The binder covers a largely helical surface of its target, a molybdopterin cofactor biosynthesis MoaD-related C-terminal domain-containing protein from an unclassified Chloroflexota bacterium. The patch combines exposed hydrophobic side chains with charged ones and extends onto neighbouring loops.

Target sequence: MFQHIYELRSMPLWLLQIYLEEVNGILQENGWYIGPGWRAKIEKMNDFHIGSLSVGQVRLEWWGDEVANKEILPKLEQKMIRAGG

Starting antibody Fv: VH: DVQLQESGPSLVKPSQTLSLTCSVTGDSITSGFWSWIRKFPGNRLEYMGYVTISENTFYNPSLKSRISITRDTSKNQYYLDLNSVTTEDTATYYCANGSLDYWGQGTLVTVSA VL: DIVLTQSPATLSVTPGNSVSLSCRASQSVDDNLHWYQQKSHESPRLLIKFASQLESGIPSRFSGSGSGTDFTLSINSVETEDFGMYFCQQSEEPLLTFGGGTKLEIK

This is the structural model for those sequences.
Amino acid sequence: MFQHIYELRSMPLWLLQIYLEEVNGILQENGWYIGPGWRAKIEKMNDFHIGSLSVGQVRLEWWGDEVANKEILPKLEQKMIRAGG
Amino acid sequence: DVQLQESGPSLVKPSQTLSLTCSVTGDSITSGFWSWIRKFPGNRLEYMGYVTISENTFYNPSLKSRISITRDTSKNQYYLDLNSVTTEDTATYYCANGSLDYWGQGTLVTVSA
Amino acid sequence: DIVLTQSPATLSVTPGNSVSLSCRASQSVDDNLHWYQQKSHESPRLLIKFASQLESGIPSRFSGSGSGTDFTLSINSVETEDFGMYFCQQSEEPLLTFGGGTKLEIK
Repeated sequence: MFQHIYELRSMPLWLLQIYLEEVNGILQENGWYIGPGWRAKIEKMNDFHIGSLSVGQVRLEWWGDEVANKEILPKLEQKMIRAGG
Repeated sequence: DVQLQESGPSLVKPSQTLSLTCSVTGDSITSGFWSWIRKFPGNRLEYMGYVTISENTFYNPSLKSRISITRDTSKNQYYLDLNSVTTEDTATYYCANGSLDYWGQGTLVTVSA
Repeated sequence: DIVLTQSPATLSVTPGNSVSLSCRASQSVDDNLHWYQQKSHESPRLLIKFASQLESGIPSRFSGSGSGTDFTLSINSVETEDFGMYFCQQSEEPLLTFGGGTKLEIK
């Protein structure tokens, strides 16, 4: 399995959950999404304010086999790019 | 490109169910998730909820269990049902895609005895 | 619920001048804030997504800035077609909420 780590701005957690479901991910009790040949975990990074600025991000940890990384991951990446602009 | 169009009755009596249809052209409704929004007299916008490609839903808690959003992929349509309406449900109802970058024209629904 | 407070409620401007519209969130929404224009008898039109990203087809005189709780929509050299209502909207949570709107009108 090959790992891909994303640190995303312009991507709220609830929307990333929908995108994982759109590529047939199923949320498990341990917090991982599981799909054919892949697994992923998402989390909100700790937010803090420095003056008026927010530094929050969403982290996506993806693990996929060669087929999932070739056939599924690009579809997920396209959704993330479209949402973020 | 994607176009959305609301249809349904313009007048509904209190205690009845308000039922609206959104017809989508230019894309399949299975390509994303879809929303309903309403605008009250006085320009207040309220998000009502969405339905996803796997038919999961999110509903605004203020609508409690009065709301249902469903879809029919064979017709490329999705639907709003709002039960037990009152005059406070008088609004212009919009359908939109999930990211709210494509909106229908809106349909005014008046709830009156 | 995340409350968005827009100010001013009404903004009168002579075409050719520049304006700024404010949106303040009751809690941080990071950059998950969007701006819409709604003219009379039309549906809302997305202008700015994710605080500062200009939507395709929107004139470059529109721009957005801010993050967290304090956001600004700027219109450089207002044109007559810009008059109407402007709404901010947050997507930090699945319960999307809108601001109360700013009416931009001719002075």

HC and LC mark the binder's heavy and light chains, and residues without either label are the target's. Numbering is sequential along each chain. Every structure and binding effect here is computed, not measured.

## Trial 1: Proline in CDR-L3

What does LC P94V do, given that the proline rests against W14? It is predicted to diminish binding sharply, and no reliable bound arrangement emerges. Valine is also hydrophobic, so the missing feature may be proline's ring, which restrains the backbone.

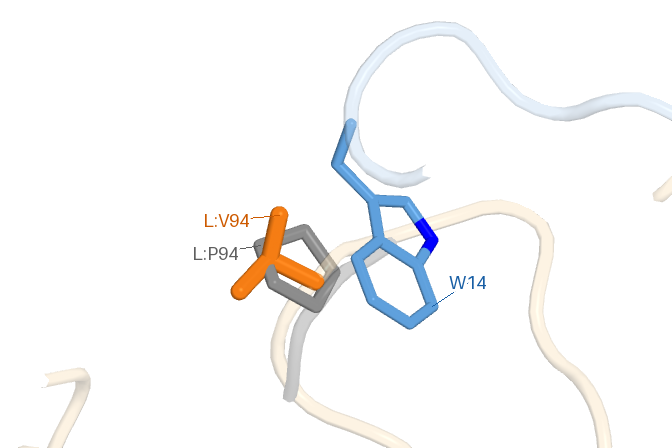
LC P94V beside W14, overlaid on the earlier pose, with the old side chain gray, the new one orange and the target blue. Each close-up shows one of several predicted models, with close polar atoms joined by dashes; the text counts only contacts that most of the models share.

## Trial 2: Serine in CDR-L3

How does LC S91W fare, where the serine's backbone hydrogen-bonds to W14? The edit is predicted to be tolerated, without a gain, and is not kept. Tryptophan retains the bond and lies against P12, W14 and L15, so extra contact alone need not help.

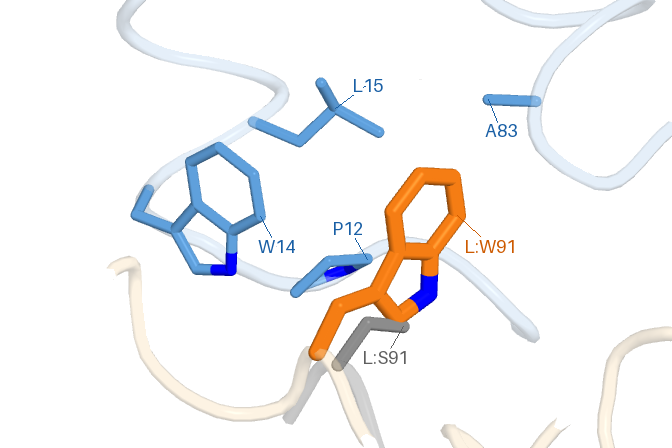
LC S91W with P12, W14, L15 and A83.

## Trial 3: Three loops

What follows from HC Y50G + LC S28L + LC E93D? HC Y50 leans on W14 and I18, LC S28 has no lasting contact, and LC E93 grazes W14. The variant underperforms badly in silico, and its placement is uncertain. Removing the tyrosine ring could uncover hydrophobic surface, though the three effects cannot be separated.

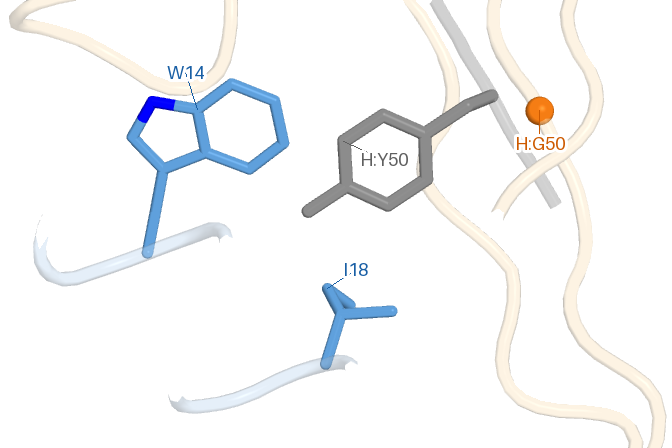
HC Y50G with W14 and I18.

## Trial 4: Glycine in CDR-L3

Does the side chain matter in LC S91G, when serine reaches W14 through its backbone? The modelled interaction gets weaker, with no dependable pose. Since serine and tryptophan both serve here, glycine's flexibility may be the problem.

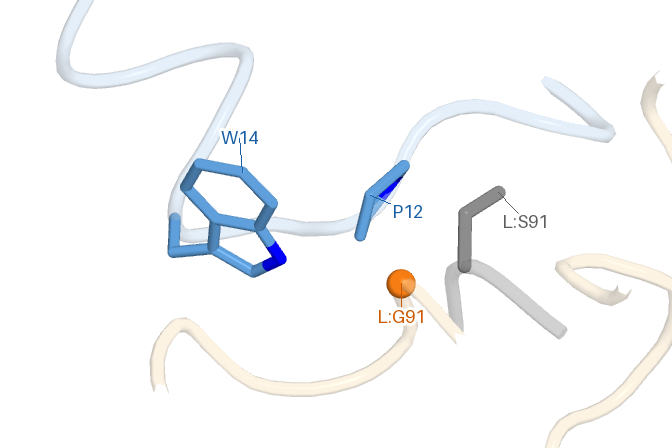
LC S91G with P12 and W14.

## Trial 5: Around P12 and W14

What about HC F33Y + LC N32L + LC P94T? HC F33 covers W14, L15 and I18, LC N32 meets P12, and LC P94 meets W14. This variant is far less likely to bind, by the model, which cannot place it with confidence. Losing the proline could suffice, judging by trial 1, but no edit is isolated.

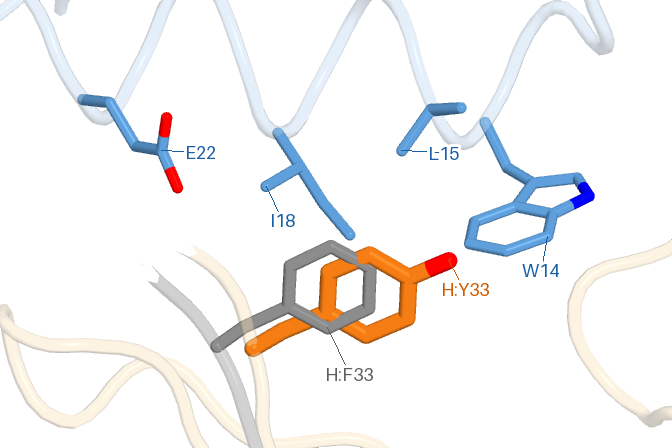
HC F33Y with W14, L15, I18 and E22.

## Trial 6: Three aromatic rings

How does HC F33N + HC Y50W + LC F50L compare? Both HC rings touch W14 and I18, HC F33 also reaches L15, and LC F50 lies on S10, A83 and G84. The set is predicted to be severely damaging and yields no trustworthy pose. Small, polar asparagine seems ill suited to a hydrophobic patch, although the other edits may contribute.

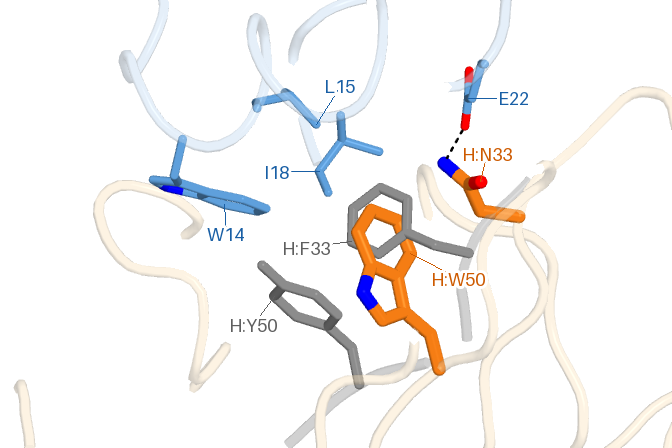
HC F33N + HC Y50W with W14, L15, I18 and E22.

## Trial 7: CDR-H2 and CDR-L3

What happens with HC S54N + LC P94I + LC L96G? HC S54 skims E21, while both LC residues press on W14. The modelled interaction gets much weaker, and the binding geometry is unresolved. Changing two of W14's partners at once is a plausible cause. The starting sequence remains the best design so far.

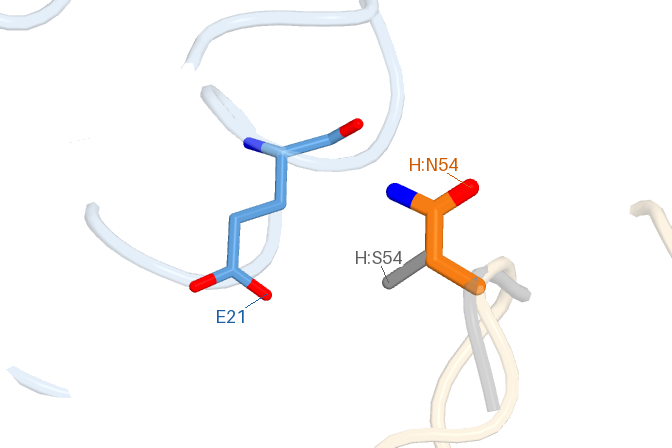
HC S54N near E21, overlaid on the earlier pose.

## Trial 8: Aspartate to leucine

What does LC D31L do to a position that hydrogen-bonds to both the side chain and backbone of S10? It is predicted to boost binding and joins the best design so far.

Leucine sits against S10 and V55, and its backbone bonds to S10. Elsewhere, HC S31, HC F33 and HC T52 gain hydrogen bonds to K79, E22 and E21 respectively, while LC D30 loses its salt bridge to K44 and LC F50 leaves S10 and G84. A nonpolar side chain may be easier to bury here than a charge, letting the whole binder settle differently.

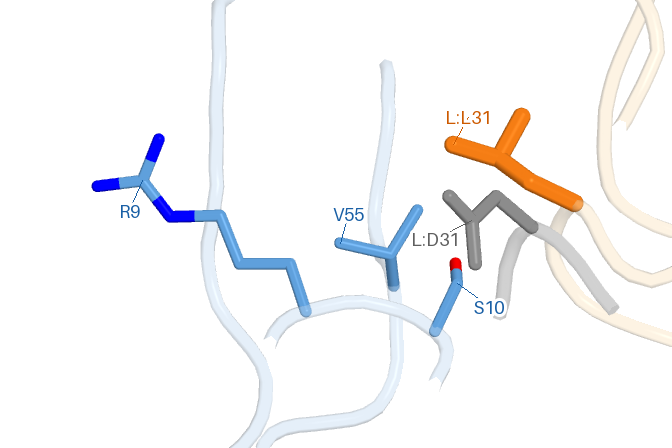
LC D31L with R9, S10 and V55.

## Trial 9: Moving charges

What comes of HC T52R + HC Y102L + LC D30T? HC T52 touches I18 and bonds to E21, HC Y102 brushes R82, and LC D30 touches V55 and bonds to the G56 backbone. Together they are predicted to diminish binding greatly.

Arginine forms a salt bridge with E21, but threonine loses the G56 bond and leucine finds no stable partner. The new HC bonds to K79 and E22 vanish, as does the contact between HC Y50 and W14. The salt bridge apparently cannot offset these losses, whichever edit causes them.

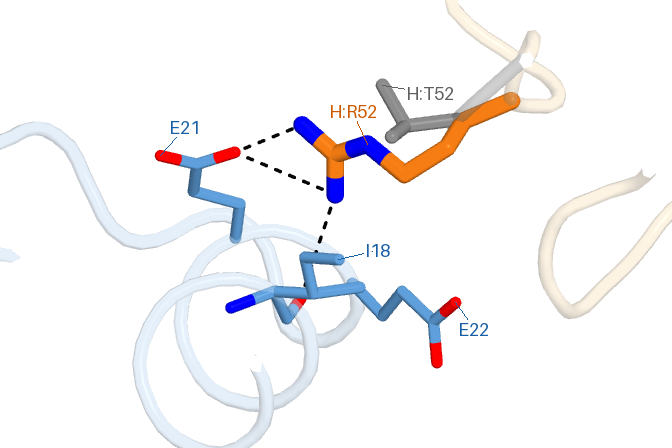
HC T52R with I18, E21 and E22.

## Trial 10: CDR-H1 and CDR-H2

How does HC S31N + HC F33W + HC I53S fare? The HC S31 backbone bonds to K79, and HC I53 lies against E21 and E22. HC F33 covers W14, L15 and I18, with a backbone bond to E22. The variant outperforms the best design so far in silico, and all three edits carry forward.

Tryptophan keeps phenylalanine's contacts, and serine bonds to the E21 backbone. Asparagine only grazes E22 and N24, and both the K79 bond and a bond from HC S54 to E21 disappear. A broader ring over the hydrophobic patch and a polar residue beside the glutamates could each help, but this trial cannot divide the credit.

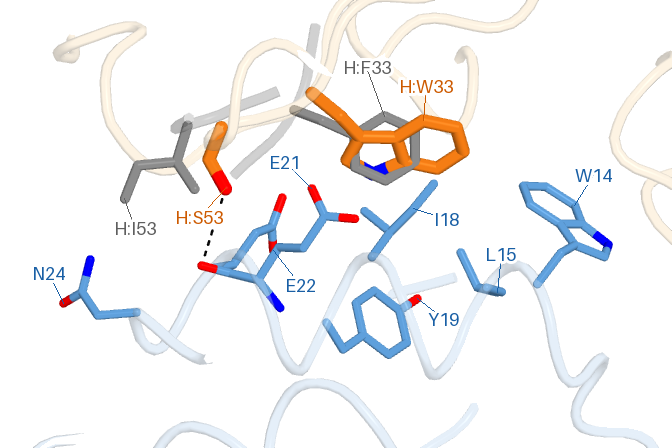
HC F33W + HC I53S with W14, L15, I18, Y19, E21, E22 and N24.

## Trial 11: Aspartate to tryptophan

What is the effect of LC D30W, where aspartate touches V55 and bonds to the G56 backbone? By the model, the variant is less likely to bind. The ring rests on Q57 instead, and HC S53 and HC S54 lose packing against the glutamates. LC E92 gains a salt bridge to K44, but the lost bond and added bulk probably count for more.

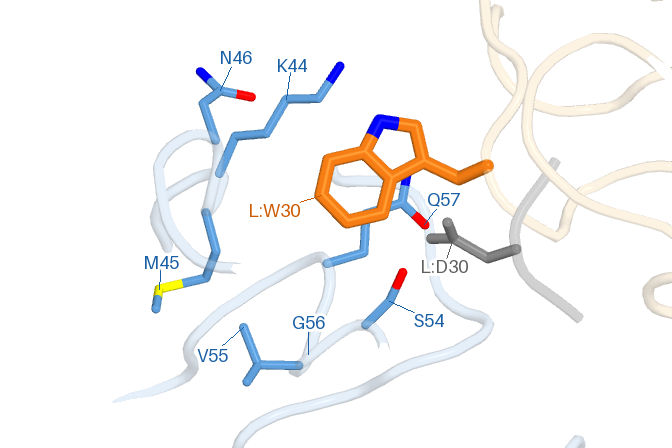
LC D30W with K44, V55, G56, Q57 and their neighbours.

## Trial 12: Tryptophan to tyrosine

How does HC W33Y affect the residue covering W14, L15 and I18? Predicted binding hardly changes, so tryptophan stays. Tyrosine keeps those contacts and the backbone bond to E22, which makes it an unlikely sole cause of the result in trial 5.

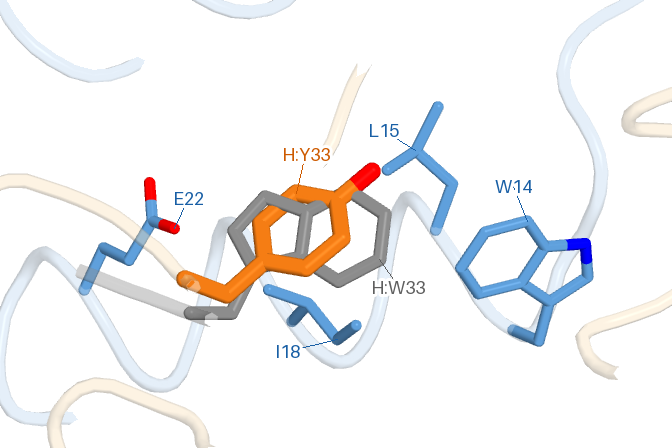
HC W33Y with W14, L15, I18 and E22.

## Trial 13: Glycine in CDR-H1

What does HC G32Y do at a position that scarcely reaches E22? It is predicted to be advantageous and enters the best design so far. Tyrosine only brushes E22 and K79, so contacts do not explain the gain. Replacing glycine may steady the loop that carries HC W33.

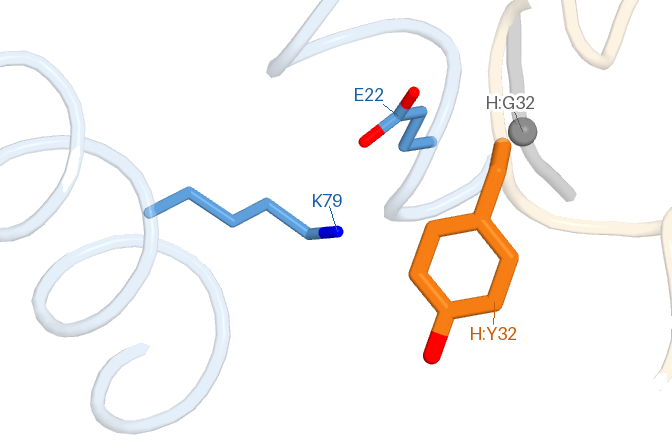
HC G32Y with E22 and K79.

## Trial 14: Serine in CDR-H3

What changes with HC S99E, where serine has no persistent target contact? The modelled interaction stays about level, and the edit is dropped. Glutamate hydrogen-bonds to Y19, but the cost of shedding water from its charge may cancel the benefit.

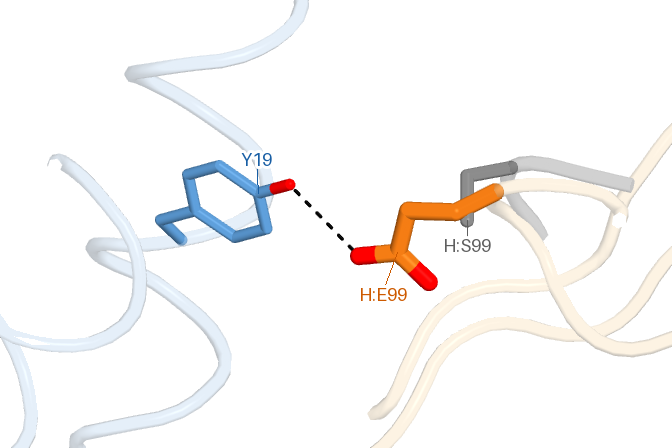
HC S99E with Y19.

## Trial 15: Tryptophan to phenylalanine

What if HC W33F restores the original ring over W14, L15 and I18? The reversion underperforms in silico. The same contacts persist, and LC S91 even regains its backbone bond to W14. Tryptophan and tyrosine are both larger and carry a polar group, either of which might explain their advantage. This supports a role for HC F33W in trial 10.

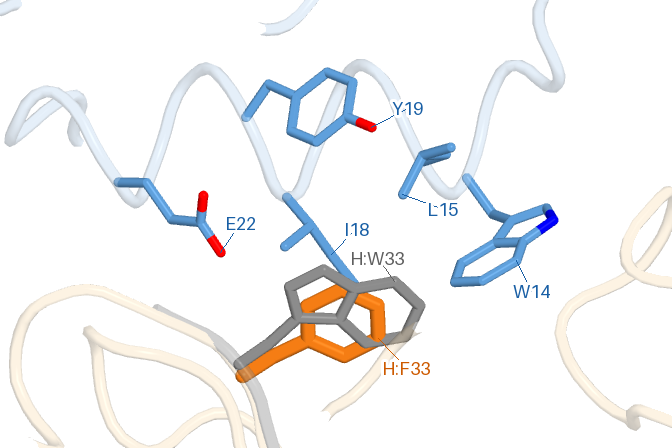
HC W33F with W14, L15, I18, Y19 and E22.

## Trial 16: Tyrosine to phenylalanine

What does HC Y32F change, with tyrosine lightly touching E22 and K79? Its predicted effect is about neutral, and tyrosine is retained. Phenylalanine makes the same faint contacts, suggesting that the hydroxyl is dispensable.

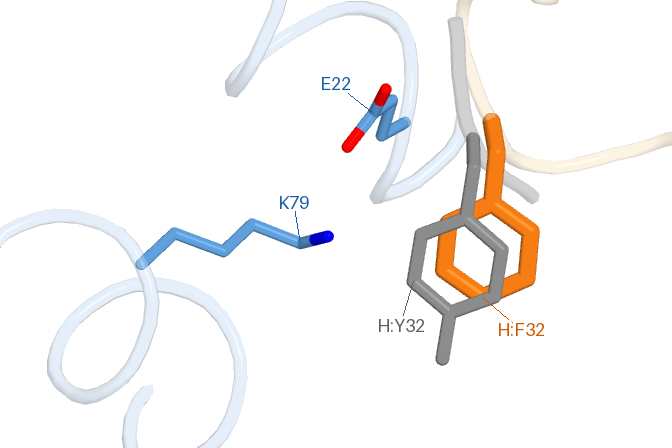
HC Y32F with E22 and K79.

## Trial 17: Both chains

How does HC N31D + LC L31Q + LC P94F compare? HC N31 skims E22 and K79, LC L31 rests on S10, and LC P94 rests on W14. The combination is predicted to be highly damaging, with no convincing pose. It puts negative charge near E22, makes the leucine site polar again and removes the proline, and any of these could contribute.

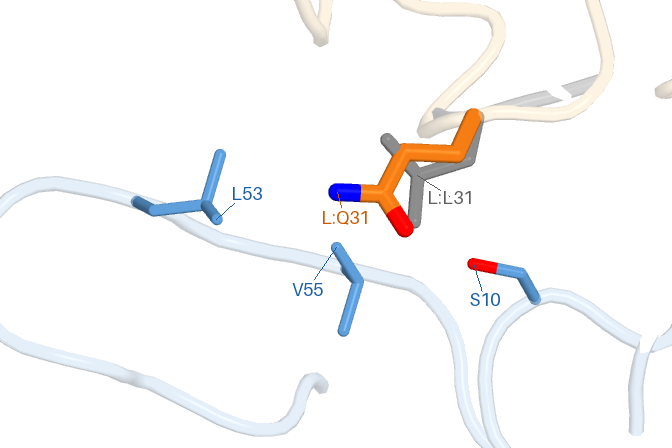
LC L31Q with S10, L53 and V55, overlaid on the earlier pose.

## Trial 18: Proline to tryptophan

What does LC P94W do in place of the proline against W14? The modelled interaction gets far weaker. The new ring still touches W14 and LC S91 regains its bond there, while HC S54 slips off E21. As with valine, hydrophobicity seems unable to replace proline's shape and rigidity.

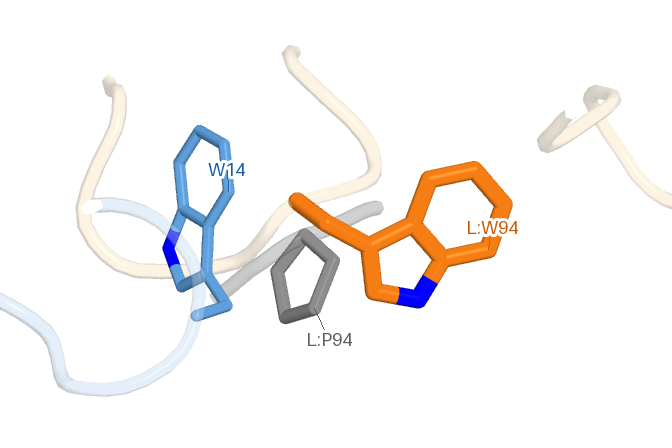
LC P94W with W14.

## What the target wants

The best design overall comes from trial 13 and carries HC S31N + HC G32Y + HC F33W + HC I53S + LC D31L. It is predicted to bind far better than the start, with a confidently modelled interface.

Final sequence: VH: DVQLQESGPSLVKPSQTLSLTCSVTGDSITNYWWSWIRKFPGNRLEYMGYVTSSENTFYNPSLKSRISITRDTSKNQYYLDLNSVTTEDTATYYCANGSLDYWGQGTLVTVSA VL: DIVLTQSPATLSVTPGNSVSLSCRASQSVDLNLHWYQQKSHESPRLLIKFASQLESGIPSRFSGSGSGTDFTLSINSVETEDFGMYFCQQSEEPLLTFGGGTKLEIK

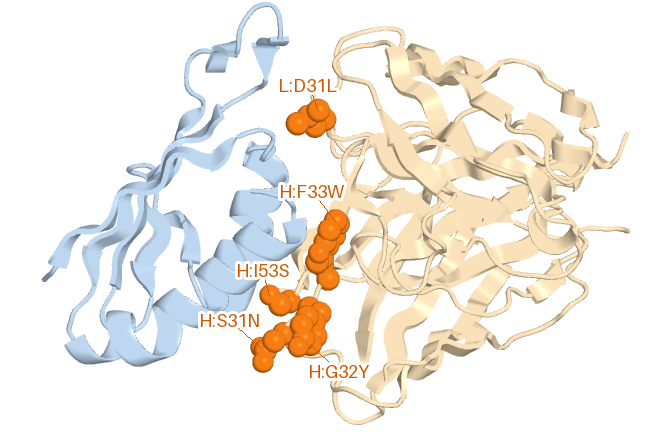
The final complex, with the target pale blue, the binder pale orange and side chains changed from the start as orange spheres.

The predictions favor enclosing W14, L15 and I18 with hydrophobic side chains. Tryptophan or tyrosine suits HC 33, while HC Y50 covers I18 and LC P94 and LC L96 meet W14. Proline at LC 94 looks especially important, since every variant lacking it falls far behind.

Around that core, the favored design offers E21 small, neutral hydrogen-bonding partners in HC T52, HC S53 and HC N56. The predictions also favor an aromatic ring at HC 32, leucine at LC 31 beside S10, and aspartate at LC 30 bonding to the G56 backbone. LC N32 on P12 and LC F50 on A83 and G84 complete the rim, though neither is tested alone.

The predictions argue against glycine at LC 91 or HC 32, tryptophan at LC 30, and any assumption that an added hydrogen bond, salt bridge or larger ring will pay off by itself.